The target is a MarR family winged helix-turn-helix transcriptional regulator from an unclassified Rhizobium.

Target sequence: MSQSLYDQMNLLTRKVRKVFDHHARARGITLARGRLLRLLGAASEGLPQNVIAQEIEVEGPTLVRMLDGLEAQGYLFRESDPGDRRVKLVRLTEEGRRQSAEVEALAQAFRARLQEGLAPEDVAAFERVIVMMSKNVEALA

Starting nanobody, numbered sequentially along the chain: QVQLQESGGGLVQPGGSLRLSCAASGSFVSDYLVGWYRQPPGKQREWVATINTNGNLFYADSVKGRFAISRDNAKNTVYLQMNDLKPEDTAVYYCNAINPRGESWGQGTQVTVSS

Here is the predicted structure of the unmutated complex.
Amino acid sequence: MSQSLYDQMNLLTRKVRKVFDHHARARGITLARGRLLRLLGAASEGLPQNVIAQEIEVEGPTLVRMLDGLEAQGYLFRESDPGDRRVKLVRLTEEGRRQSAEVEALAQAFRARLQEGLAPEDVAAFERVIVMMSKNVEALA
Amino acid sequence: QVQLQESGGGLVQPGGSLRLSCAASGSFVSDYLVGWYRQPPGKQREWVATINTNGNLFYADSVKGRFAISRDNAKNTVYLQMNDLKPEDTAVYYCNAINPRGESWGQGTQVTVSS
């Protein structure tokens, strides 16, 4: 694989994130808030706060402020693990799941715009390339 | 989506060890936030441990120091090494995988810690 190809993939990913963040902010959703809602929307049993902080790449105090805000809006709640542990599991409310679905729809619409003009066979070929490169990376581990 | 199959459960005496396996197929396990959960008899399912896509490890306080989660990408499998097992560790253990495309659960494997 050419170093130029790998570098171009990295640059594309950064450009996509920047443009998506711009579109999300126009709808009042920061990148971090969007990532949080999408992550929690996938998780049926809730997730511990420290796992969430690492997954969306924010510091613990920042996450706490985000969670406080979303809880005040009625989008999520926190519950302690049984037995009064310090572990807080975060779960979406029904309204929070609707907000998560809105973020997912925005991401889907954005992905559709990225794929305009691509032939289905080119998309399928790209997906195969990603799978093969993933296998190669795992073999190097 | 990813399919998960747990194995390695069984009956063990207190203080003993077991290693649970969560074999993934249909997708790479390393692309997922992978967790172990457990459901004790008559209780709600509770979180045990998580390994994220970057390889960071997280544990519930009740198992920290006794359990170790790990991932073998070549075998597409996540493990839970359980040492110094106690009767309160008795539960059905479930593997869970989450990414932006969705969530998958295994069928569960029974762990019983009894004299």

All structures and effects on binding described here are computed predictions, not laboratory measurements.

Q: The binder's CDR2 residue Asn52 grazes target Gln54 and Glu55, and its Phe58 lies against target Asn50, Val51 and Gln54. Is N52T+F58N bad news for predicted binding?

A: No, it is good news, and this variant becomes the incumbent. Asn58 keeps the Val51 contact and hydrogen-bonds to Asn50 and Gln54, so a small amide plausibly suits these polar neighbors. Thr52 touches only lightly. Binder Thr53 gains hydrogen bonds to Glu55, while binder Asn56 loses its bond to Gln54.

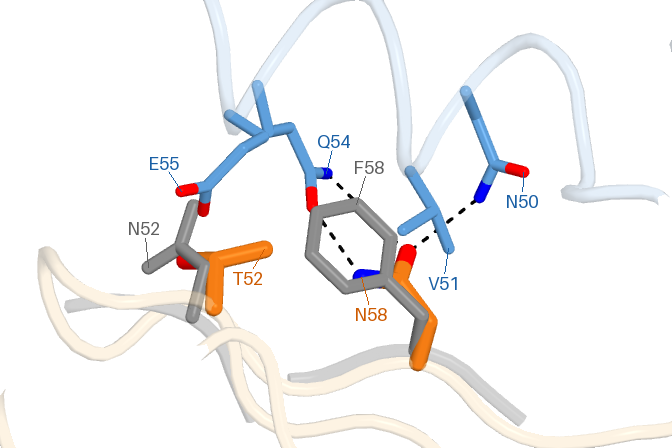
F58N and N52T beside target Asn50, Val51, Gln54 and Glu55, with old side chains gray, new ones orange and target residues blue. Only one of the repeated predictions is pictured each time, with dashes for its possible hydrogen bonds; the text counts only contacts that most of the models share.

Q: Binder Phe28 in CDR1 rests on target Val131, Ser134 and Lys135, and Asn56 on target Gln54. In CDR3, Asn99 brushes target Ala42 and Arg101 has no steady partner. Would F28L+N56S+N99G+R101Y be worth keeping?

A: Yes, predicted binding improves, and it becomes the incumbent. Leu28 retains only Lys135, Ser56 still meets Gln54, and neither Gly99 nor Tyr101 makes steady contact. The contacts do not explain the gain.

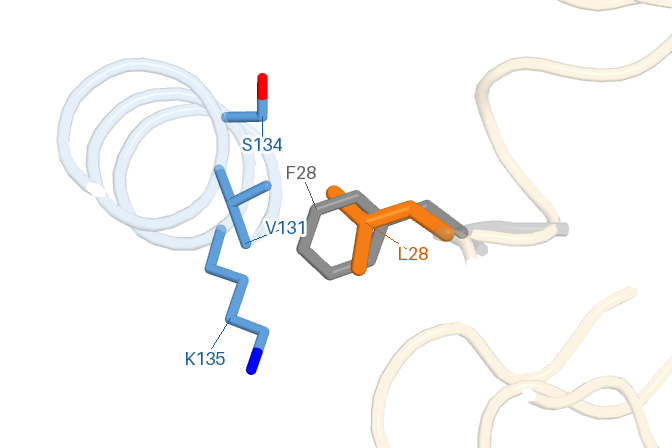
F28L beside target Val131, Ser134 and Lys135.

Q: Binder Ser56 touches target Gln54, Asn58 bonds to target Asn50 and Gln54, and Gly102 skims target Ala42. How does modelled binding shift, if at all, with S56N+N58Y+G102S?

A: It shifts downward. Asn56 bonds to Gln54 and Ser102 still skims Ala42, but Tyr58 covers its neighbors without hydrogen bonds. Binder Arg45 loses its salt bridge to target Glu45, and binder Asn54 its bond to the Gln54 backbone. The large ring may disturb the fit.

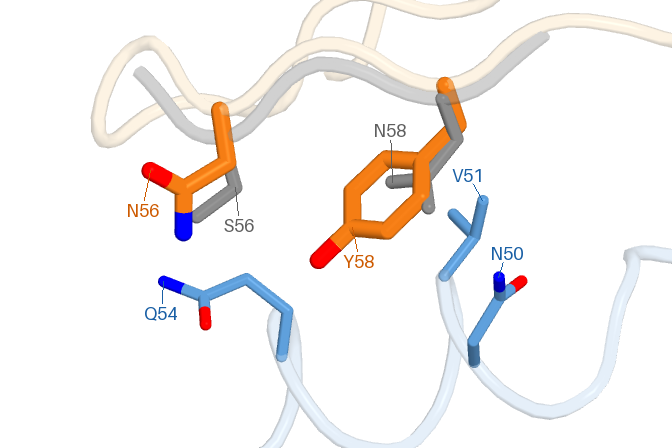
N58Y and S56N beside target Asn50, Val51 and Gln54.

Q: Binder Asp31 in CDR1 and Leu57 in CDR2 have no lasting target contact. Would D31N+L57T be preferred over the incumbent?

A: No, neither is predicted to bind better, so the incumbent stays. The new residues also stay clear of the target, which probably explains the tie.

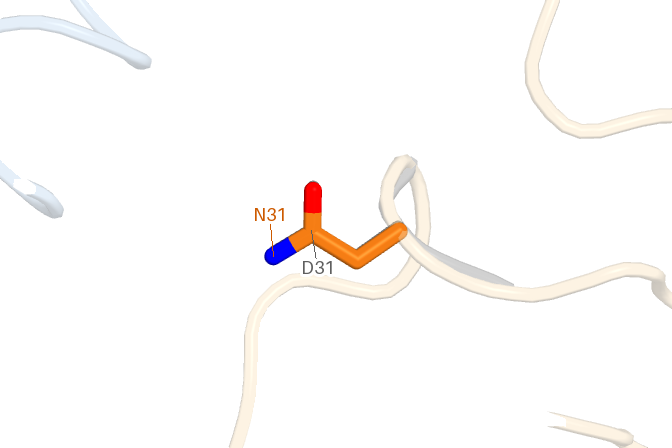
D31N, with no target residue close enough to draw.

Q: Binder Ser30 hydrogen-bonds to target Glu138, Asn58 to target Asn50 and Gln54, and CDR3's Glu103 to target Ser44. If the budget covers only predicted improvements, does S30N+N58Y+E103L qualify?

A: It does not; predicted binding falls sharply, and the complex cannot be reliably placed. Leucine cannot make glutamate's side-chain hydrogen bonds, and disturbing separate polar anchors together may be too much.

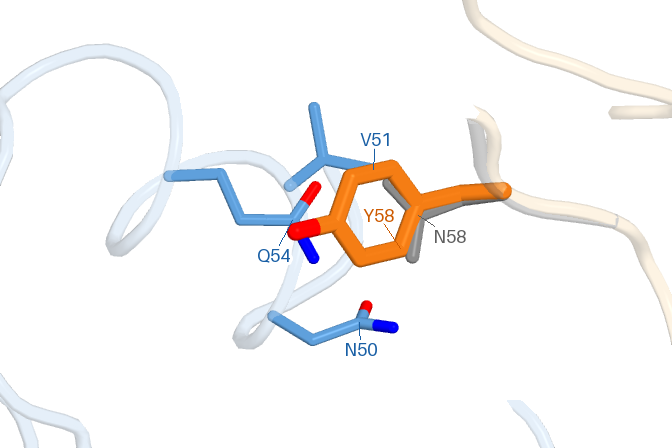
N58Y overlaid on the incumbent's pose, beside target Asn50, Val51 and Gln54.

Q: Binder Leu33 in CDR1 nestles against target Leu47, Val51 and Glu55. Thr52 lightly touches the same area, and Asn58 bonds to target Asn50 and Gln54. Is L33H+T52H+N58S predicted to bind more strongly or more weakly?

A: Much more weakly, with no dependable binding geometry. Polar rings may fit this partly hydrophobic patch poorly, and serine may be too short to replace asparagine.

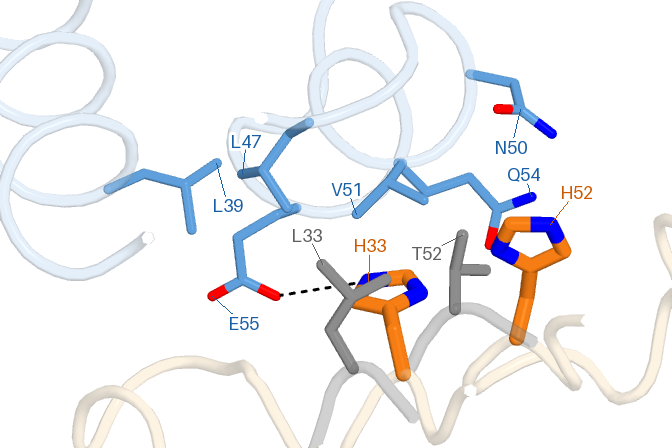
L33H and T52H near target Leu47, Val51, Gln54 and Glu55.

Q: Binder Leu28 leans on target Lys135 and Thr50 on target Val51, while Thr53 bonds to target Glu55 and Asn58 to target Asn50 and Gln54. Does L28R+T50M+T53P+N58R spell trouble for predicted binding?

A: Yes, serious trouble. Arg28 gains a salt bridge to target Glu138 and Met50 reaches target Leu47, but Arg58 gives up Asn50 and Pro53 scarcely meets Glu55. Proline has neither a hydroxyl nor a backbone NH to donate, a likely part of the cost.

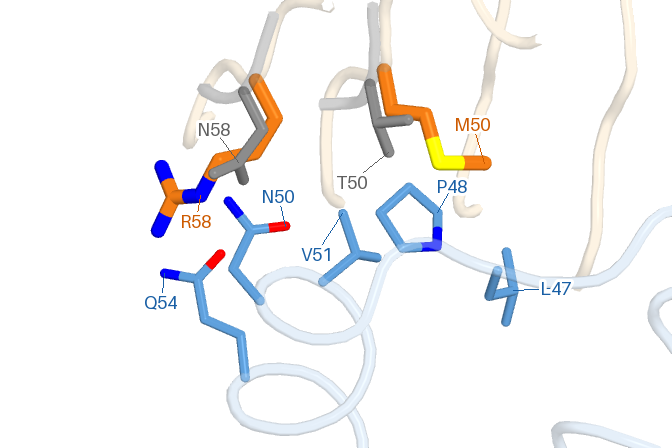
N58R and T50M near target Leu47, Asn50, Val51 and Gln54.

Q: Binder Asn54 bonds to the backbone of target Gln54, Asn58 bonds to target Asn50 and Gln54, and Gly102 grazes target Ala42. If N54P+N58L+G102S were adopted, would it be worth keeping?

A: Not especially; predicted binding hardly changes, and the incumbent stays. Pro54 rests on target Glu55 and Glu57, Leu58 covers Asn50, Val51 and Gln54, and binder Ser56 gains a bond to Gln54. These contacts may compensate, so Asn58's hydrogen bonds appear replaceable.

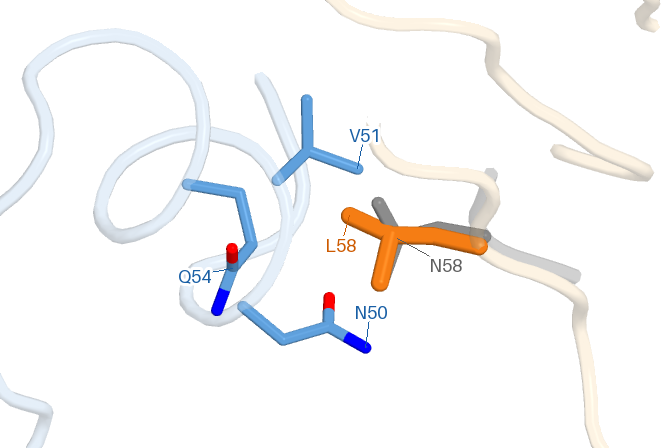
N58L beside target Asn50, Val51 and Gln54.

Q: Binder Leu28 contacts target Lys135, and CDR3's Ile98 contacts target Ala43 and Leu47. Which way, if any, does L28I+I98T move computed binding?

A: Downward. Ile28 merely brushes target Ser134, and Thr98 trades Leu47 for target Ala42. Reduced hydrophobic contact at either site could be responsible.

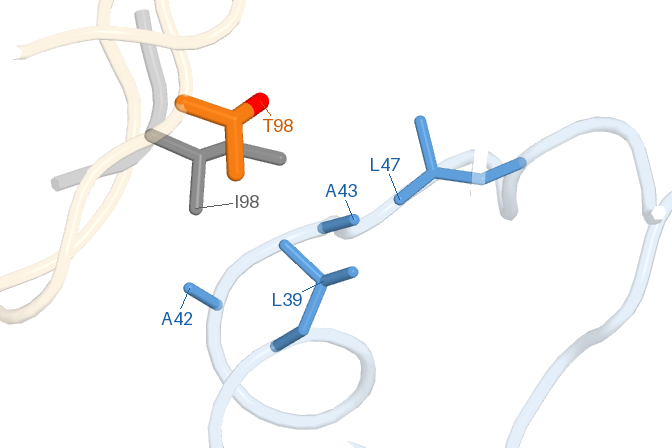
I98T near target Leu39, Ala42, Ala43 and Leu47.

Q: Binder Leu33 sits against target Leu47, Val51 and Glu55. Ser56 touches target Gln54, Asn58 bonds to it and to target Asn50, and Gly102 skims target Ala42. Would L33S+S56L+N58L+G102T be preferred over the incumbent?

A: No, the incumbent is predicted to bind far better. Ser33 bonds to Glu55 but abandons Leu47 and Val51, and neither new leucine holds Gln54. Since N58L appeared in a tie, suspicion falls more on the other substitutions, especially the loss of Leu33's nonpolar bulk.

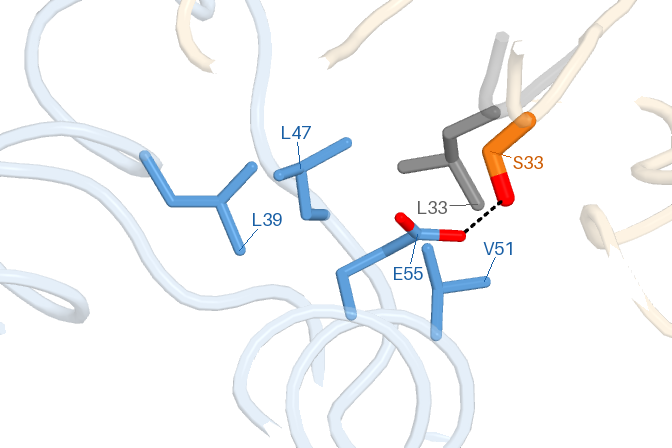
L33S near target Leu39, Leu47, Val51 and Glu55.

Q: Binder Leu33 and Ile98 both touch target Leu47, while Thr53 bonds to target Glu55 and Glu103 to target Ser44. When only gains count, does L33S+T53R+I98W+E103T make the cut?

A: No, predicted binding drops steeply. Trp98 reaches target Leu39, Leu47 and Glu55, and Ser33 again bonds to Glu55. However, Arg53 only grazes Glu55 despite its opposite charge, and Thr103 leaves Ser44 for target Ala42. The big ring apparently cannot offset the lost anchors.

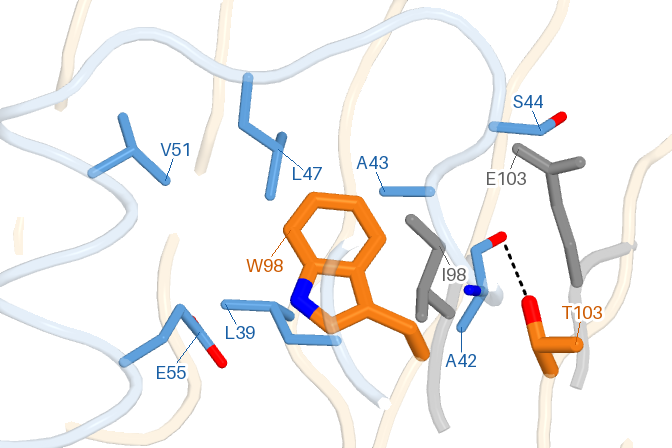
I98W and E103T near target Leu39, Ala42, Ser44, Leu47 and Glu55.

Q: Binder Leu28 meets target Lys135, while Leu33, Thr50 and Ile98 together cover target Ala43, Leu47 and Val51. Which word fits the expected binding of L28H+L33W+T50S+I98D: stronger or weaker?

A: Weaker, by a wide margin, and no trustworthy pose emerges. Tryptophan may crowd the patch, and aspartate would put a charge against nonpolar side chains.

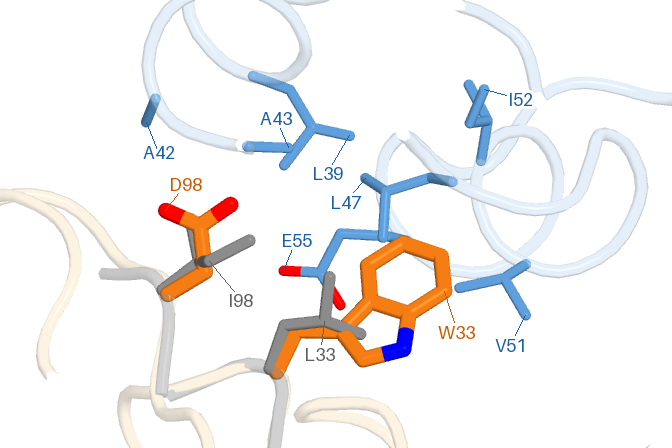
L33W and I98D overlaid on the incumbent's pose, near target Ala43, Leu47, Val51 and Glu55.

Q: Binder Leu28 touches target Lys135, and Leu33 touches target Leu47, Val51 and Glu55. Ser30 bonds to target Glu138, and Asn54 to the backbone of target Gln54. Is L28G+S30R+L33E+N54A bad news for modelled binding?

A: Yes, very bad news, and the binder's placement becomes uncertain. Glu33 would bring a negative charge to a hydrophobic patch beside Glu55, while Gly28 has no side chain to offer. Both are plausible causes.

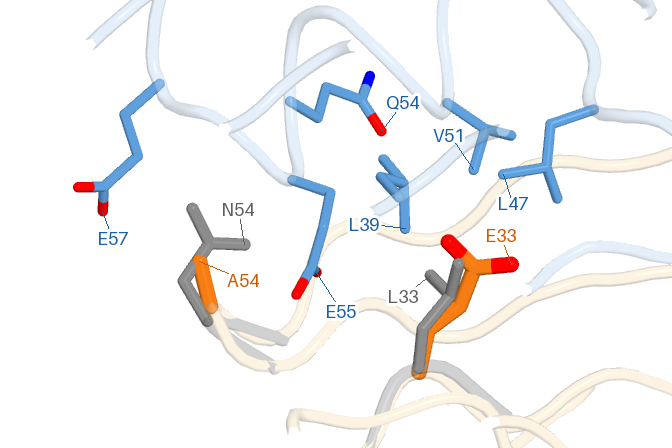
L33E and N54A overlaid on the incumbent's pose, near target Leu47, Val51, Gln54, Glu55 and Glu57.

Q: Binder Leu28 rests on target Lys135, and Thr52 brushes target Val51, Gln54 and Glu55. Would L28F+T52I be worth adopting?

A: No, predicted binding declines. Phe28 adds target Ser134 and Ile52 presses on Gln54, but binder Asn54 and Ser56 lose their hold on Gln54, and binder Leu33 leaves target Leu47. The added bulk may displace these neighbors.

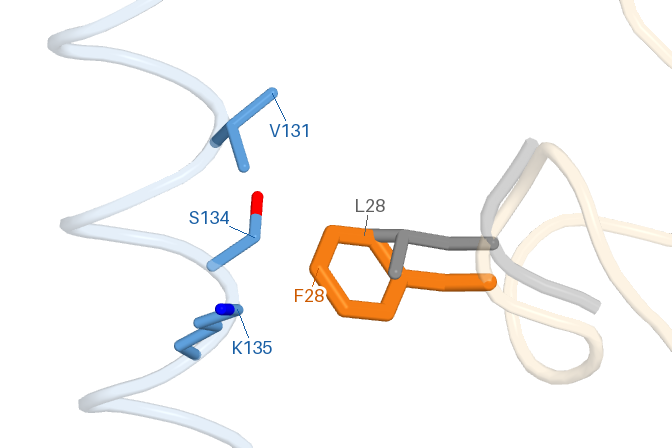
L28F beside target Val131, Ser134 and Lys135.

Q: Binder Leu28 contacts target Lys135, and Leu33 spans target Leu47, Val51 and Glu55. How does predicted binding respond to L28V+L33I?

A: It falls. Val28 shifts to target Val131, and Ile33 keeps only Glu55. Both remain hydrophobic but branch nearer the backbone, suggesting that leucine's shape matters at one or both sites.

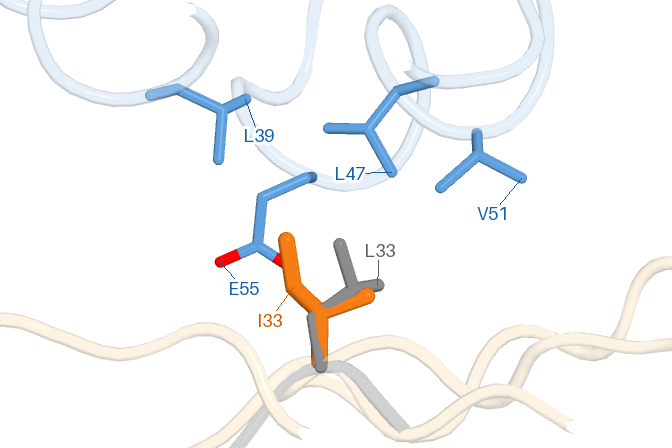
L33I near target Leu39, Leu47, Val51 and Glu55.

Q: Binder Thr52 lightly meets target Val51, Gln54 and Glu55, and Asn58 bonds to target Asn50 and Gln54. Would T52V+N58H be favored over the incumbent?

A: No, their predicted binding is about equal, and the incumbent stays. Val52, similar in size to threonine, lies against Gln54 and Glu55. His58 keeps the Asn50 bond and the Val51 contact, which probably preserves enough of the fit.

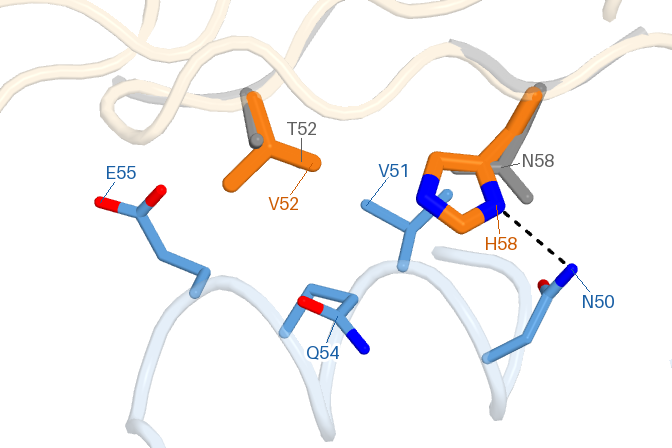
N58H and T52V beside target Asn50, Val51, Gln54 and Glu55.

Q: Binder Asp31 and CDR3's Pro100 have no steady target partner, and Gly102 grazes target Ala42. On a budget reserved for improvements, does D31N+P100G+G102S qualify?

A: It qualifies; predicted binding rises, and it becomes the incumbent. Asn31 stays clear, Ser102 still grazes Ala42, and Gly100 brushes target Arg38. Binder Tyr101 now settles against Arg38 and target Glu104. D31N and G102S each appeared in ties, so a loop loosened by glycine is a tempting explanation, though P100G is never tested alone.

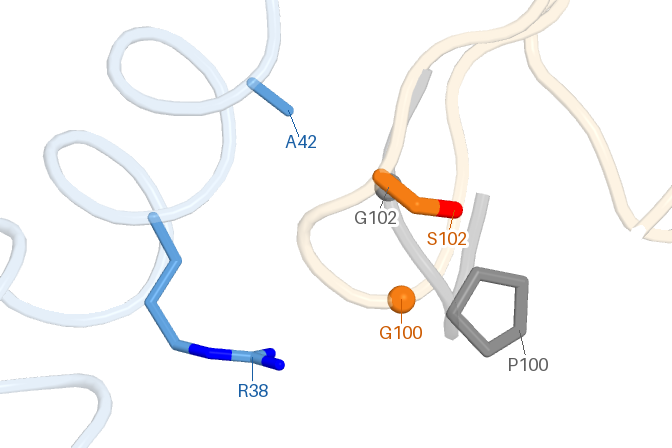
G102S and P100G near target Arg38 and Ala42.

This last variant is the best overall, with a confidently modelled interface and far better predicted binding than the start. It carries F28L+D31N+N52T+N56S+F58N+N99G+P100G+R101Y+G102S.

Final sequence: QVQLQESGGGLVQPGGSLRLSCAASGSLVSNYLVGWYRQPPGKQREWVATITTNGSLNYADSVKGRFAISRDNAKNTVYLQMNDLKPEDTAVYYCNAIGGYSESWGQGTQVTVSS

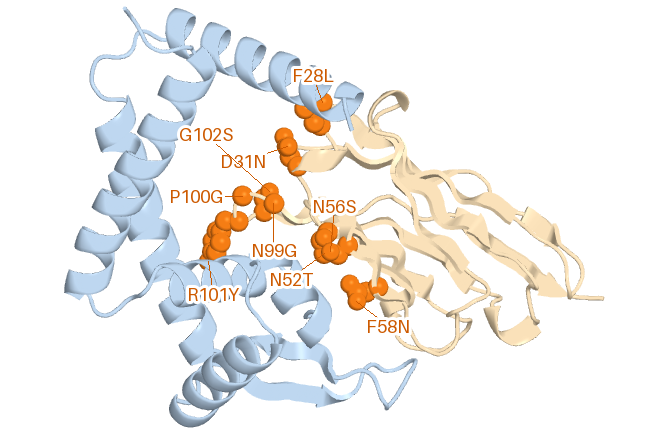
The final complex, with the target pale blue, the binder pale orange and side chains that differ from the start as orange spheres.

Because substitutions always come in groups, the lessons for single positions are inferences. The predictions favor leucine at binder position 33, supported by Thr50 and Ile98, over the target's hydrophobic Ala43, Leu47 and Val51. Every variant that replaces Leu33 fares worse. They also favor Leu28 against target Val131 and Lys135, with Ser30 bonding to target Glu138.

Along target Asn50, Gln54 and Glu55, the predictions favor compact, mostly polar CDR2 side chains: threonine or valine at 52, hydrogen-bonding threonine at 53, and asparagine at 58, where histidine or leucine can be tolerated. In CDR3, they favor Glu103 bonding to target Ser44, and a flexible loop that lays Tyr101 between target Arg38 and Glu104. The binder's framework adds Arg45 paired with target Glu45, and Trp47 against target Pro48 and Val87.

The predictions argue against polar, charged or oversized residues at binder position 33, polar replacements for Ile98, tyrosine or arginine at 58, and giving up the hydrogen bonds of Thr53 or Glu103.